Editing a minibinder against a NifU C-terminal domain protein

The target is the NIF system FeS cluster assembly NifU C-terminal domain-containing protein.

Target sequence: MLERIERALDQIRPAIRMDGGEVEVVSFDPETGLVTVRMQGACGGCPLSTLTLKMGIERALRSQVPEVKAVQAEF

Starting binder: MKEELREMREELKDFIESGEEDRKKIRKAARKAMRVLRKFDRFVQEHPEEVDDEMMDLFLDIFIYRHEIMALLN

A model of the two together, with the target as the first chain:
């Protein structure tokens, strides 16, 4: 399961890194469908908010991994 | 906002398919895409209840396509 989530996330991870961010999968709860990610904003140069990026990650995962229902960010 | 996202996504898709390699044109397209992405970012913060899956799909396409054309500069 986590491998499928990581593969889906890898489609957007390079773009996040280009803008100075980083994202890491922490966990997946199969009963709730909740993925927890850790988002590390690089340097104050990231132009997009954490909220927008989290929503994009959630949409990308839901599109590719039907078992995913939601994403939450851990700091 | 959704129409602006559709237009930008199509512009980037056409740009990529054209095979354009002019660095100045690539930078210009990437800057235009980031302006649209920042405008959408403000929209998300101000009107989160109006954001749907189509908008997020368009955002992702623009975000990824911009990365693809910027990669051509390196």
């Amino acid at each position: 399961m986590l491998e499928r989530i990581e593969r889906a996330l890898d489609q957007i991870r390079p773009a996040i890194r280009m803008d100075g961010g980083e994202v890491e999968v922490v966990s997946f709860d199969p009963e709730t469908g909740l993925v927890t990610v850790r988002m590390q904003g690089a340097c104050g140069g990231c132009p997009l908010s954490t909220l927008t990026l989290k929503m994009g990650i959630e949409r990308a995962l839901r599109s590719q991994v039907p078992e995913v229902k939601a994403v939450q960010a851990e700091f | 906002m959704k129409e602006e996202l559709r237009e930008m996504r199509e512009e980037l898709k056409d740009f990529i398919e054209s095979g354009e390699e002019d660095r100045k044109k690539i930078r210009k397209a990437a800057r235009k895409a980031m302006r649209v992405l920042r405008k959408f970012d403000r929209f998300v913060q101000e009107h989160p209840e109006e954001v749907d899956d189509e908008m997020m799909d368009l955002f992702l396409d623009i975000f990824i396509y911009r990365h693809e054309i910027m990669a051509l500069l390196n």

All structures and outcomes here are computed, not measured, so the effects on binding may be mistaken.

Step 1 applies D41S+L60V+R66H to the starting binder, the first parent. Binder Asp41 hydrogen-bonds to target Ser49 and Thr52, Leu60 lies against target Ile12, Gly56, Arg59 and Ala60, and Arg66 forms a salt bridge with target Asp19. The variant ranks lower and is dropped. Ser41 keeps the hydrogen bonds, but Val60 reaches only Gly56 and His66 has no lasting partner. Thinner packing and the lost charge pair are plausible costs.

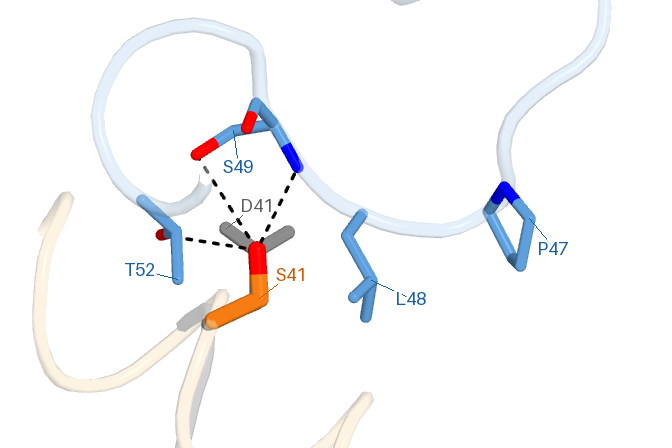
D41S near target Leu48, Ser49 and Thr52, with the old side chain gray, the new one orange and target residues blue. Only one of the repeated predictions is pictured each time, with dashes for its possible hydrogen bonds; some don't hold up in repeat predictions, and the text doesn't count them.

Step 2 makes L37H+R38E+D41W in the binder's second helix. Leu37 grazes target Leu48, Arg38 rests on target Pro47, and Asp41 bonds to Ser49 in the same target loop. Predicted affinity falls sharply. No reliable complex emerges, perhaps because tryptophan cannot fit where a short polar group meets the target's backbone.

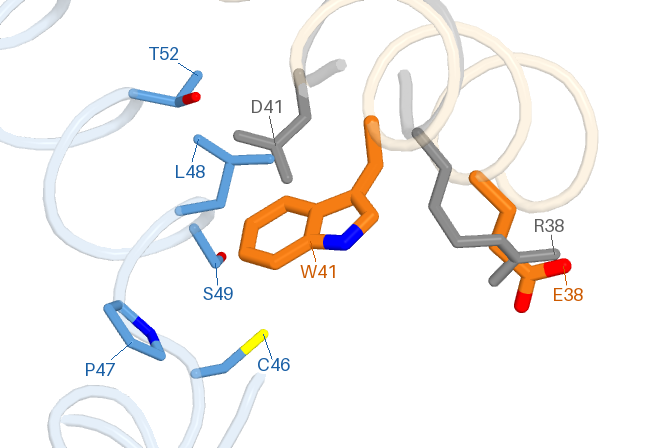
D41W and R38E beside target Pro47, Leu48, Ser49 and Thr52.

Step 3 is D41H+I64V+M70R. Besides the hydrogen-bonding Asp41, it replaces Ile64, which brushes target Gln11, and Met70, which lies on target Met18. The calculation strongly disfavors it. The binder's placement becomes uncertain; a ring at position 41 or a charge beside the nonpolar Met18 could be responsible.

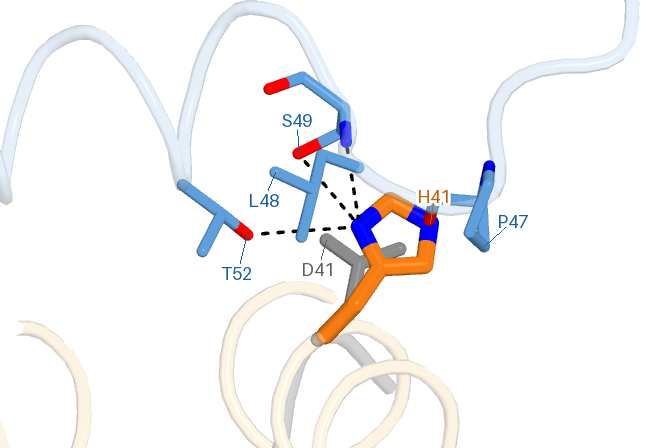
D41H with target Pro47, Leu48, Ser49 and Thr52.

Step 4 introduces L37R+V51I+F63M. Leu37 skims target Leu48, Val51 in a binder loop meets target Met55, and Phe63 in the third helix sits among target Ala15, Ile16, Leu48 and Leu53. This design ranks below the parent. Arg37 gains a salt bridge to target Asp19 and Ile51 still meets Met55, but Met63 retains only Ala15 and Leu53. The flexible chain probably fills this hydrophobic patch less well than the ring.

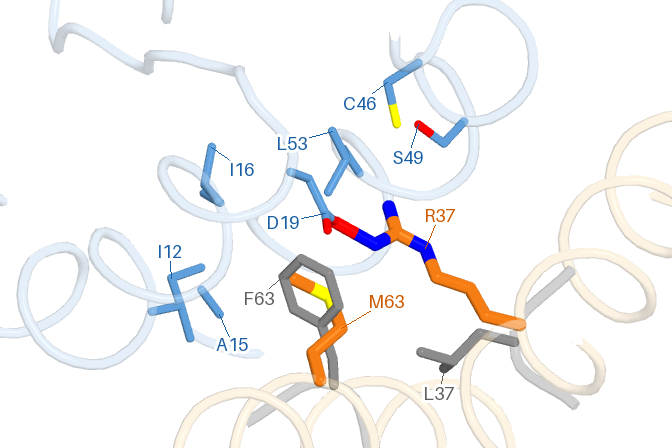
F63M and L37R among target Ala15, Ile16, Asp19 and Leu53.

In step 5, L37V+R38P+Q45A replaces binder residues that touch target Leu48, Pro47 and Ser49 respectively, the first and last only lightly. Predicted affinity falls. Val37 now packs against Pro47 and Leu48, Pro38 stays on Pro47, and Ala45 loses touch. Proline lacks the backbone hydrogen that helices use for bonding, so it may unsettle the second helix.

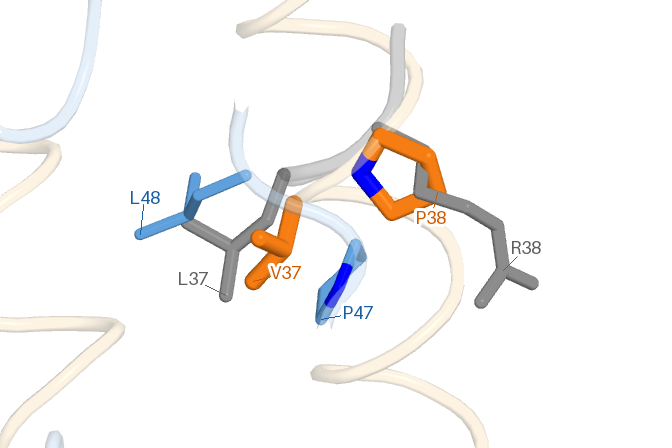
R38P and L37V next to target Pro47 and Leu48.

Step 6 makes P48E+Y65S+H67Y. Binder Pro48 and Tyr65 have no lasting contact with the target, while His67 lies on target Pro14, Ala15 and Met18. The variant ranks higher and becomes the parent. Glu48 reaches from its loop to target Leu51 and Met55, Tyr67 keeps the histidine's partners, and Ser65 stays off the interface. The added loop packing and the larger ring may both help, though the edits' effects cannot be separated.

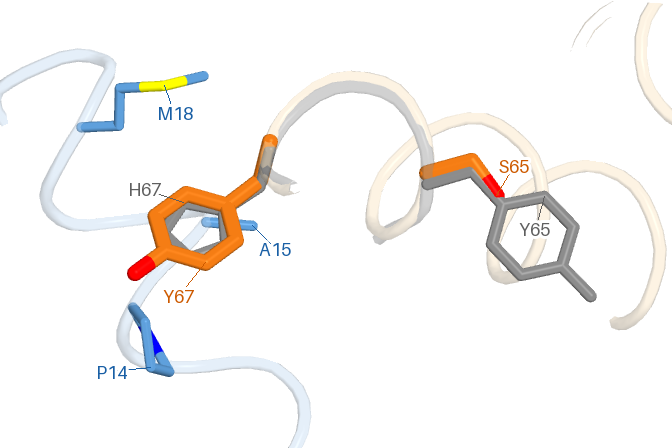
H67Y and Y65S, shown with target Pro14, Ala15 and Met18.

Step 7 applies D41Y+F63Y+I64D to this parent. Asp41 bonds to target Ser49 and Thr52, Phe63 fills the hydrophobic patch, here including target Ile12, and Ile64 grazes target Gln11. The result ranks far lower. It has no dependable binding mode, which may reflect crowding at position 41 or the cost of placing polar groups against a nonpolar surface.

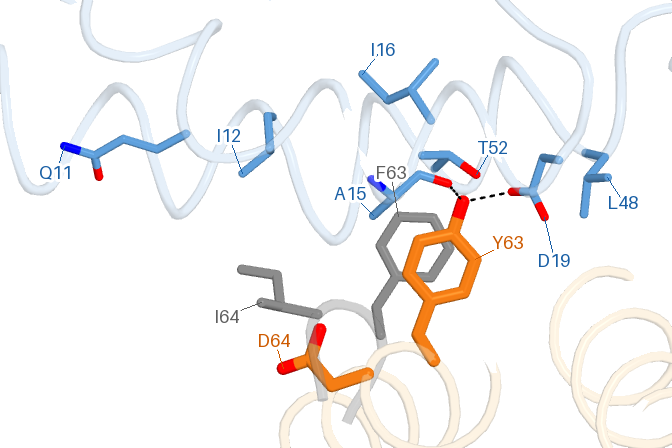
F63Y and I64D near target Gln11, Ile12, Ala15 and Ile16.

Step 8 is R38S+E48M+V51Y. Binder Arg38 now only brushes target Pro47 and Leu48, Glu48 lies along target Leu51 and Met55, and Val51 also meets Met55. The combination is heavily disfavored by the calculation. Ser38 and Tyr51 keep the old partners, but Met48 disengages and binder Phe59 loses target Gly56. The bulky tyrosine may shift how the binder's loop sits.

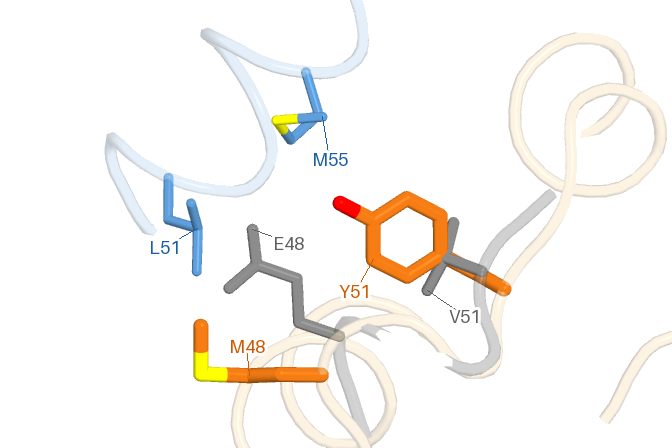
E48M and V51Y beside target Leu51 and Met55.

Step 9, D41R+F63V+Y67Q, changes Asp41 at target Ser49 and Thr52, Phe63 in the hydrophobic patch, and Tyr67 on target Pro14, Ala15 and Met18. Predicted affinity falls steeply. The binder cannot be placed with confidence, as with every larger residue tried at position 41, although removing both rings may also matter.

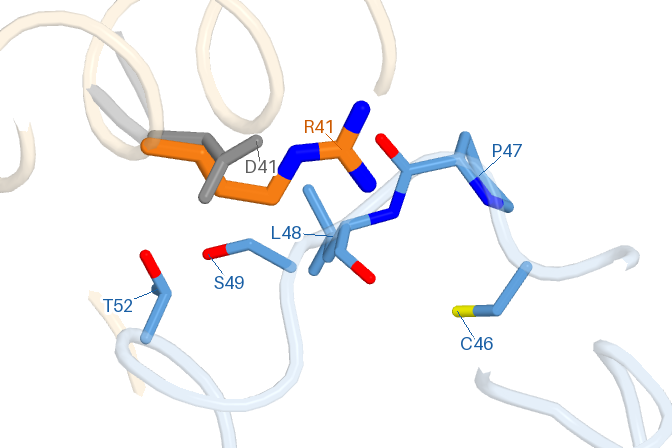
D41R laid onto the parent's pose, near target Pro47, Leu48, Ser49 and Thr52.

Step 10 brings E48M+F59Y+M70A. Binder Glu48 touches target Leu51 and Met55, Phe59 rests against target Leu48, Thr52 and Gly56, and Met70 meets target Met18. The design ranks far below the parent. Each new residue keeps the same partners, so the contacts do not explain the drop. Burying the tyrosine hydroxyl, or covering less of Met18 with alanine, might be costly.

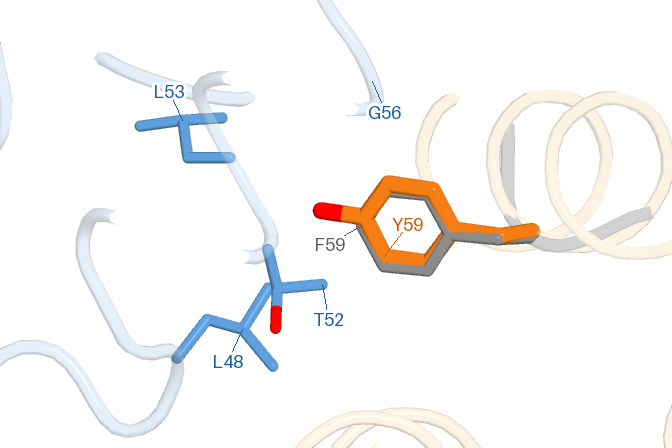
F59Y among target Leu48, Thr52, Leu53 and Gly56.

Step 11 makes M34F+D41S+Y67N. Met34 sits on target Pro47, Asp41 bonds to target Ser49 and Thr52, and Tyr67 covers target Pro14, Ala15 and Met18. The calculation disfavors the change. These contacts all persist, leaving the cause unclear. Serine again appears to fit at position 41, but its neutral hydroxyl may form weaker hydrogen bonds than a carboxylate.

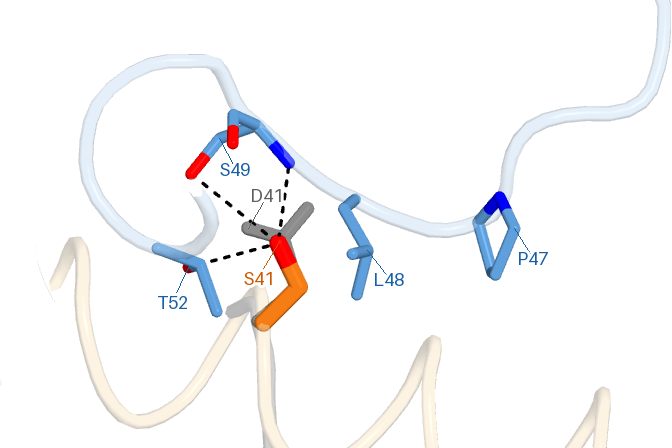
D41S alongside target Pro47, Leu48, Ser49 and Thr52.

In step 12, E48M+F59T+Y67V replaces Glu48 on target Leu51 and Met55, Phe59 on target Leu48, Thr52 and Gly56, and Tyr67 around target Ala15. Predicted affinity falls a long way. Val67 keeps its partners, but Met48 holds only Leu51, Thr59 hardly reaches Leu48, and binder Asp53 loses its salt bridge to target Arg62. Threonine is probably too small to cover the surface left open by the glycine.

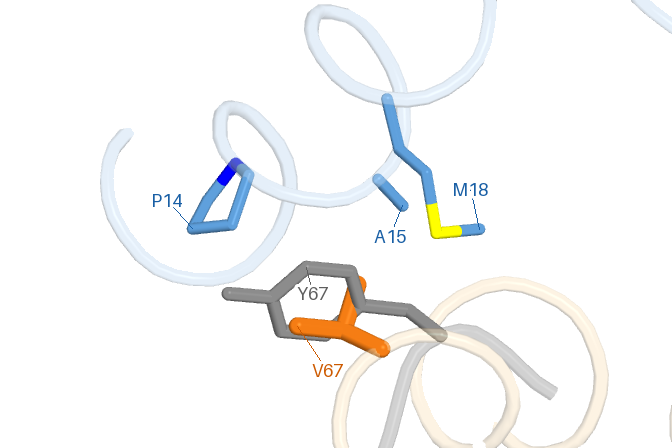
Y67V with target Pro14, Ala15 and Met18.

Step 13 introduces F40Y+R66A+Y67F. Phe40 leans on target Thr52, Arg66 pairs with target Asp19, and Tyr67 lies on target Pro14, Ala15 and Met18. The variant ranks much lower. Both rings keep their contacts, but Ala66 makes none and binder Glu48 slips off target Met55. As in step 1, the missing salt bridge is a likely contributor.

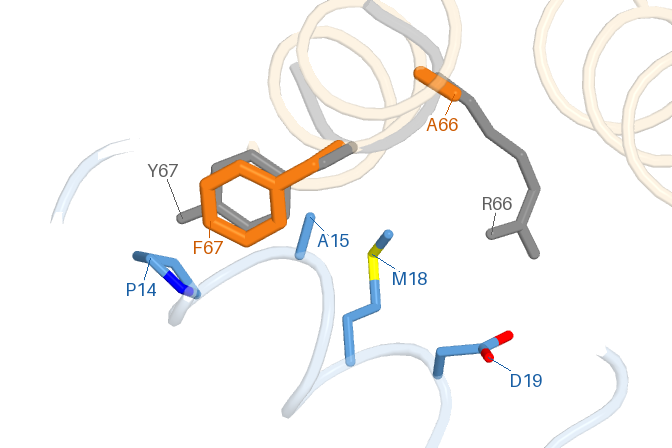
Y67F and R66A near target Pro14, Ala15, Met18 and Asp19.

Step 14 is R38P+F40D+F59Y. Arg38 skims target Pro47 and Leu48, while Phe40 and Phe59 both press on target Thr52. This set is strongly disfavored by the calculation. No trustworthy arrangement of the chains results. A proline within the helix and a charge in place of a packed ring could each disturb the binding face.

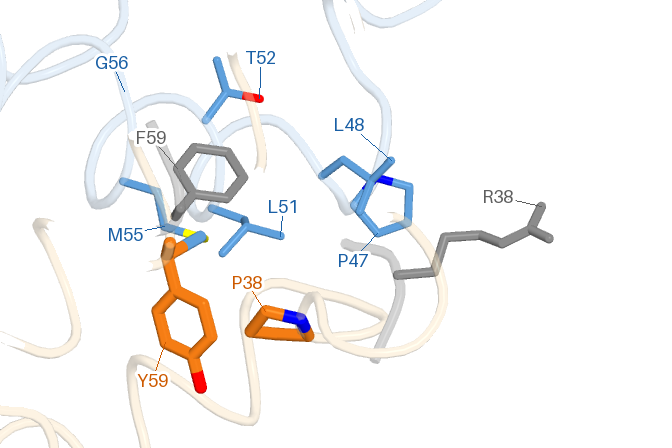
F59Y and R38P with target Pro47, Leu48, Thr52 and Gly56.

Step 15 makes I16L+R38M+A71Q. Binder Ile16, in the first helix, and Ala71 have no lasting target contact, and Arg38 only grazes target Pro47 and Leu48. Predicted affinity rises, and this variant becomes the parent. Met38 settles onto Pro47, Gln71 brushes target Met18, and Leu16 remains off the interface. A flexible nonpolar chain plausibly suits the proline ring, though the other edits may share the credit.

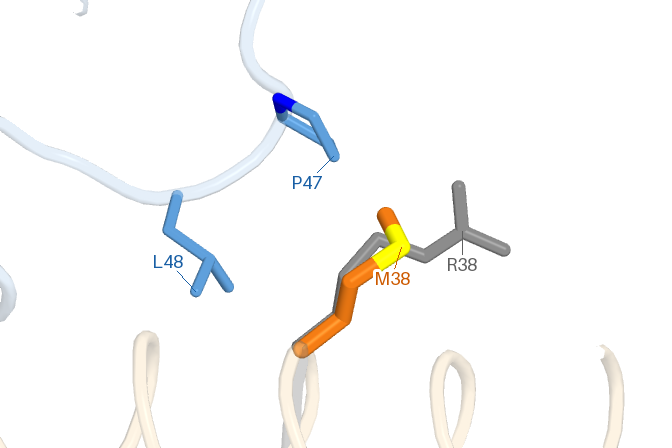
R38M beside target Pro47 and Leu48.

Step 16 applies M38F+D53E+F63T. Met38 lies on target Pro47, Asp53 pairs with target Arg59 and Arg62, and Phe63 occupies the hydrophobic patch. The design ranks lower than its parent. Phe38 adds target Leu48 and Glu53 keeps both salt bridges, but Thr63 touches only target Ile12. Leaving the patch unfilled is the likeliest cost.

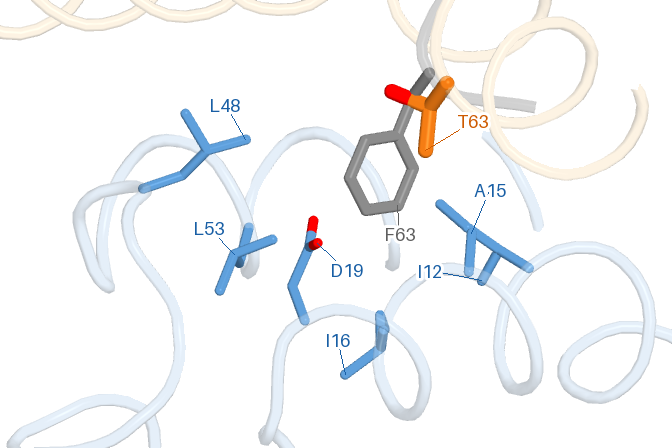
F63T among target Ile12, Ala15, Ile16, Leu48 and Leu53.

The best design is that of step 15, which carries P48E+Y65S+H67Y and I16L+R38M+A71Q. It ranks far higher than the start, and its interface is predicted with confidence.

Final binder: MKEELREMREELKDFLESGEEDRKKIRKAARKAMRVLMKFDRFVQEHEEEVDDEMMDLFLDIFISRYEIMQLLN

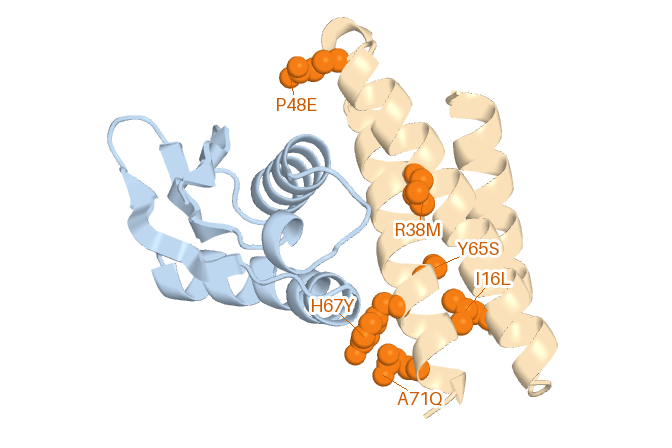
The final complex, with the target pale blue, the binder pale orange and side chains that differ from the start as orange spheres.

Because the edits come in groups, each position's preference is an inference. The predictions favor a hydrophobic center on the binder's third helix: Phe59 over target Leu48, Thr52 and Gly56, Leu60 against target Gly56 and Ala60, and Phe63 among target Ala15, Ile16, Leu48 and Leu53. Around it they favor polar anchors, with the short Asp41 bonding to target Ser49 and Thr52 and Arg66 pairing with target Asp19. The binder's acidic Asp53 and Asp57 pair with target Arg59, though that need is little tested.

At the edges, the favored binder sets Met34 and Met38 on target Pro47, Phe40 on target Thr52, Val44, Glu48, Val51 and Met56 around target Met55, and Tyr67 and Met70 on target Met18. The predictions argue against bulky residues at binder position 41, smaller or more polar replacements for the central phenylalanines, proline in the second helix, and loss of the positive charge at position 66.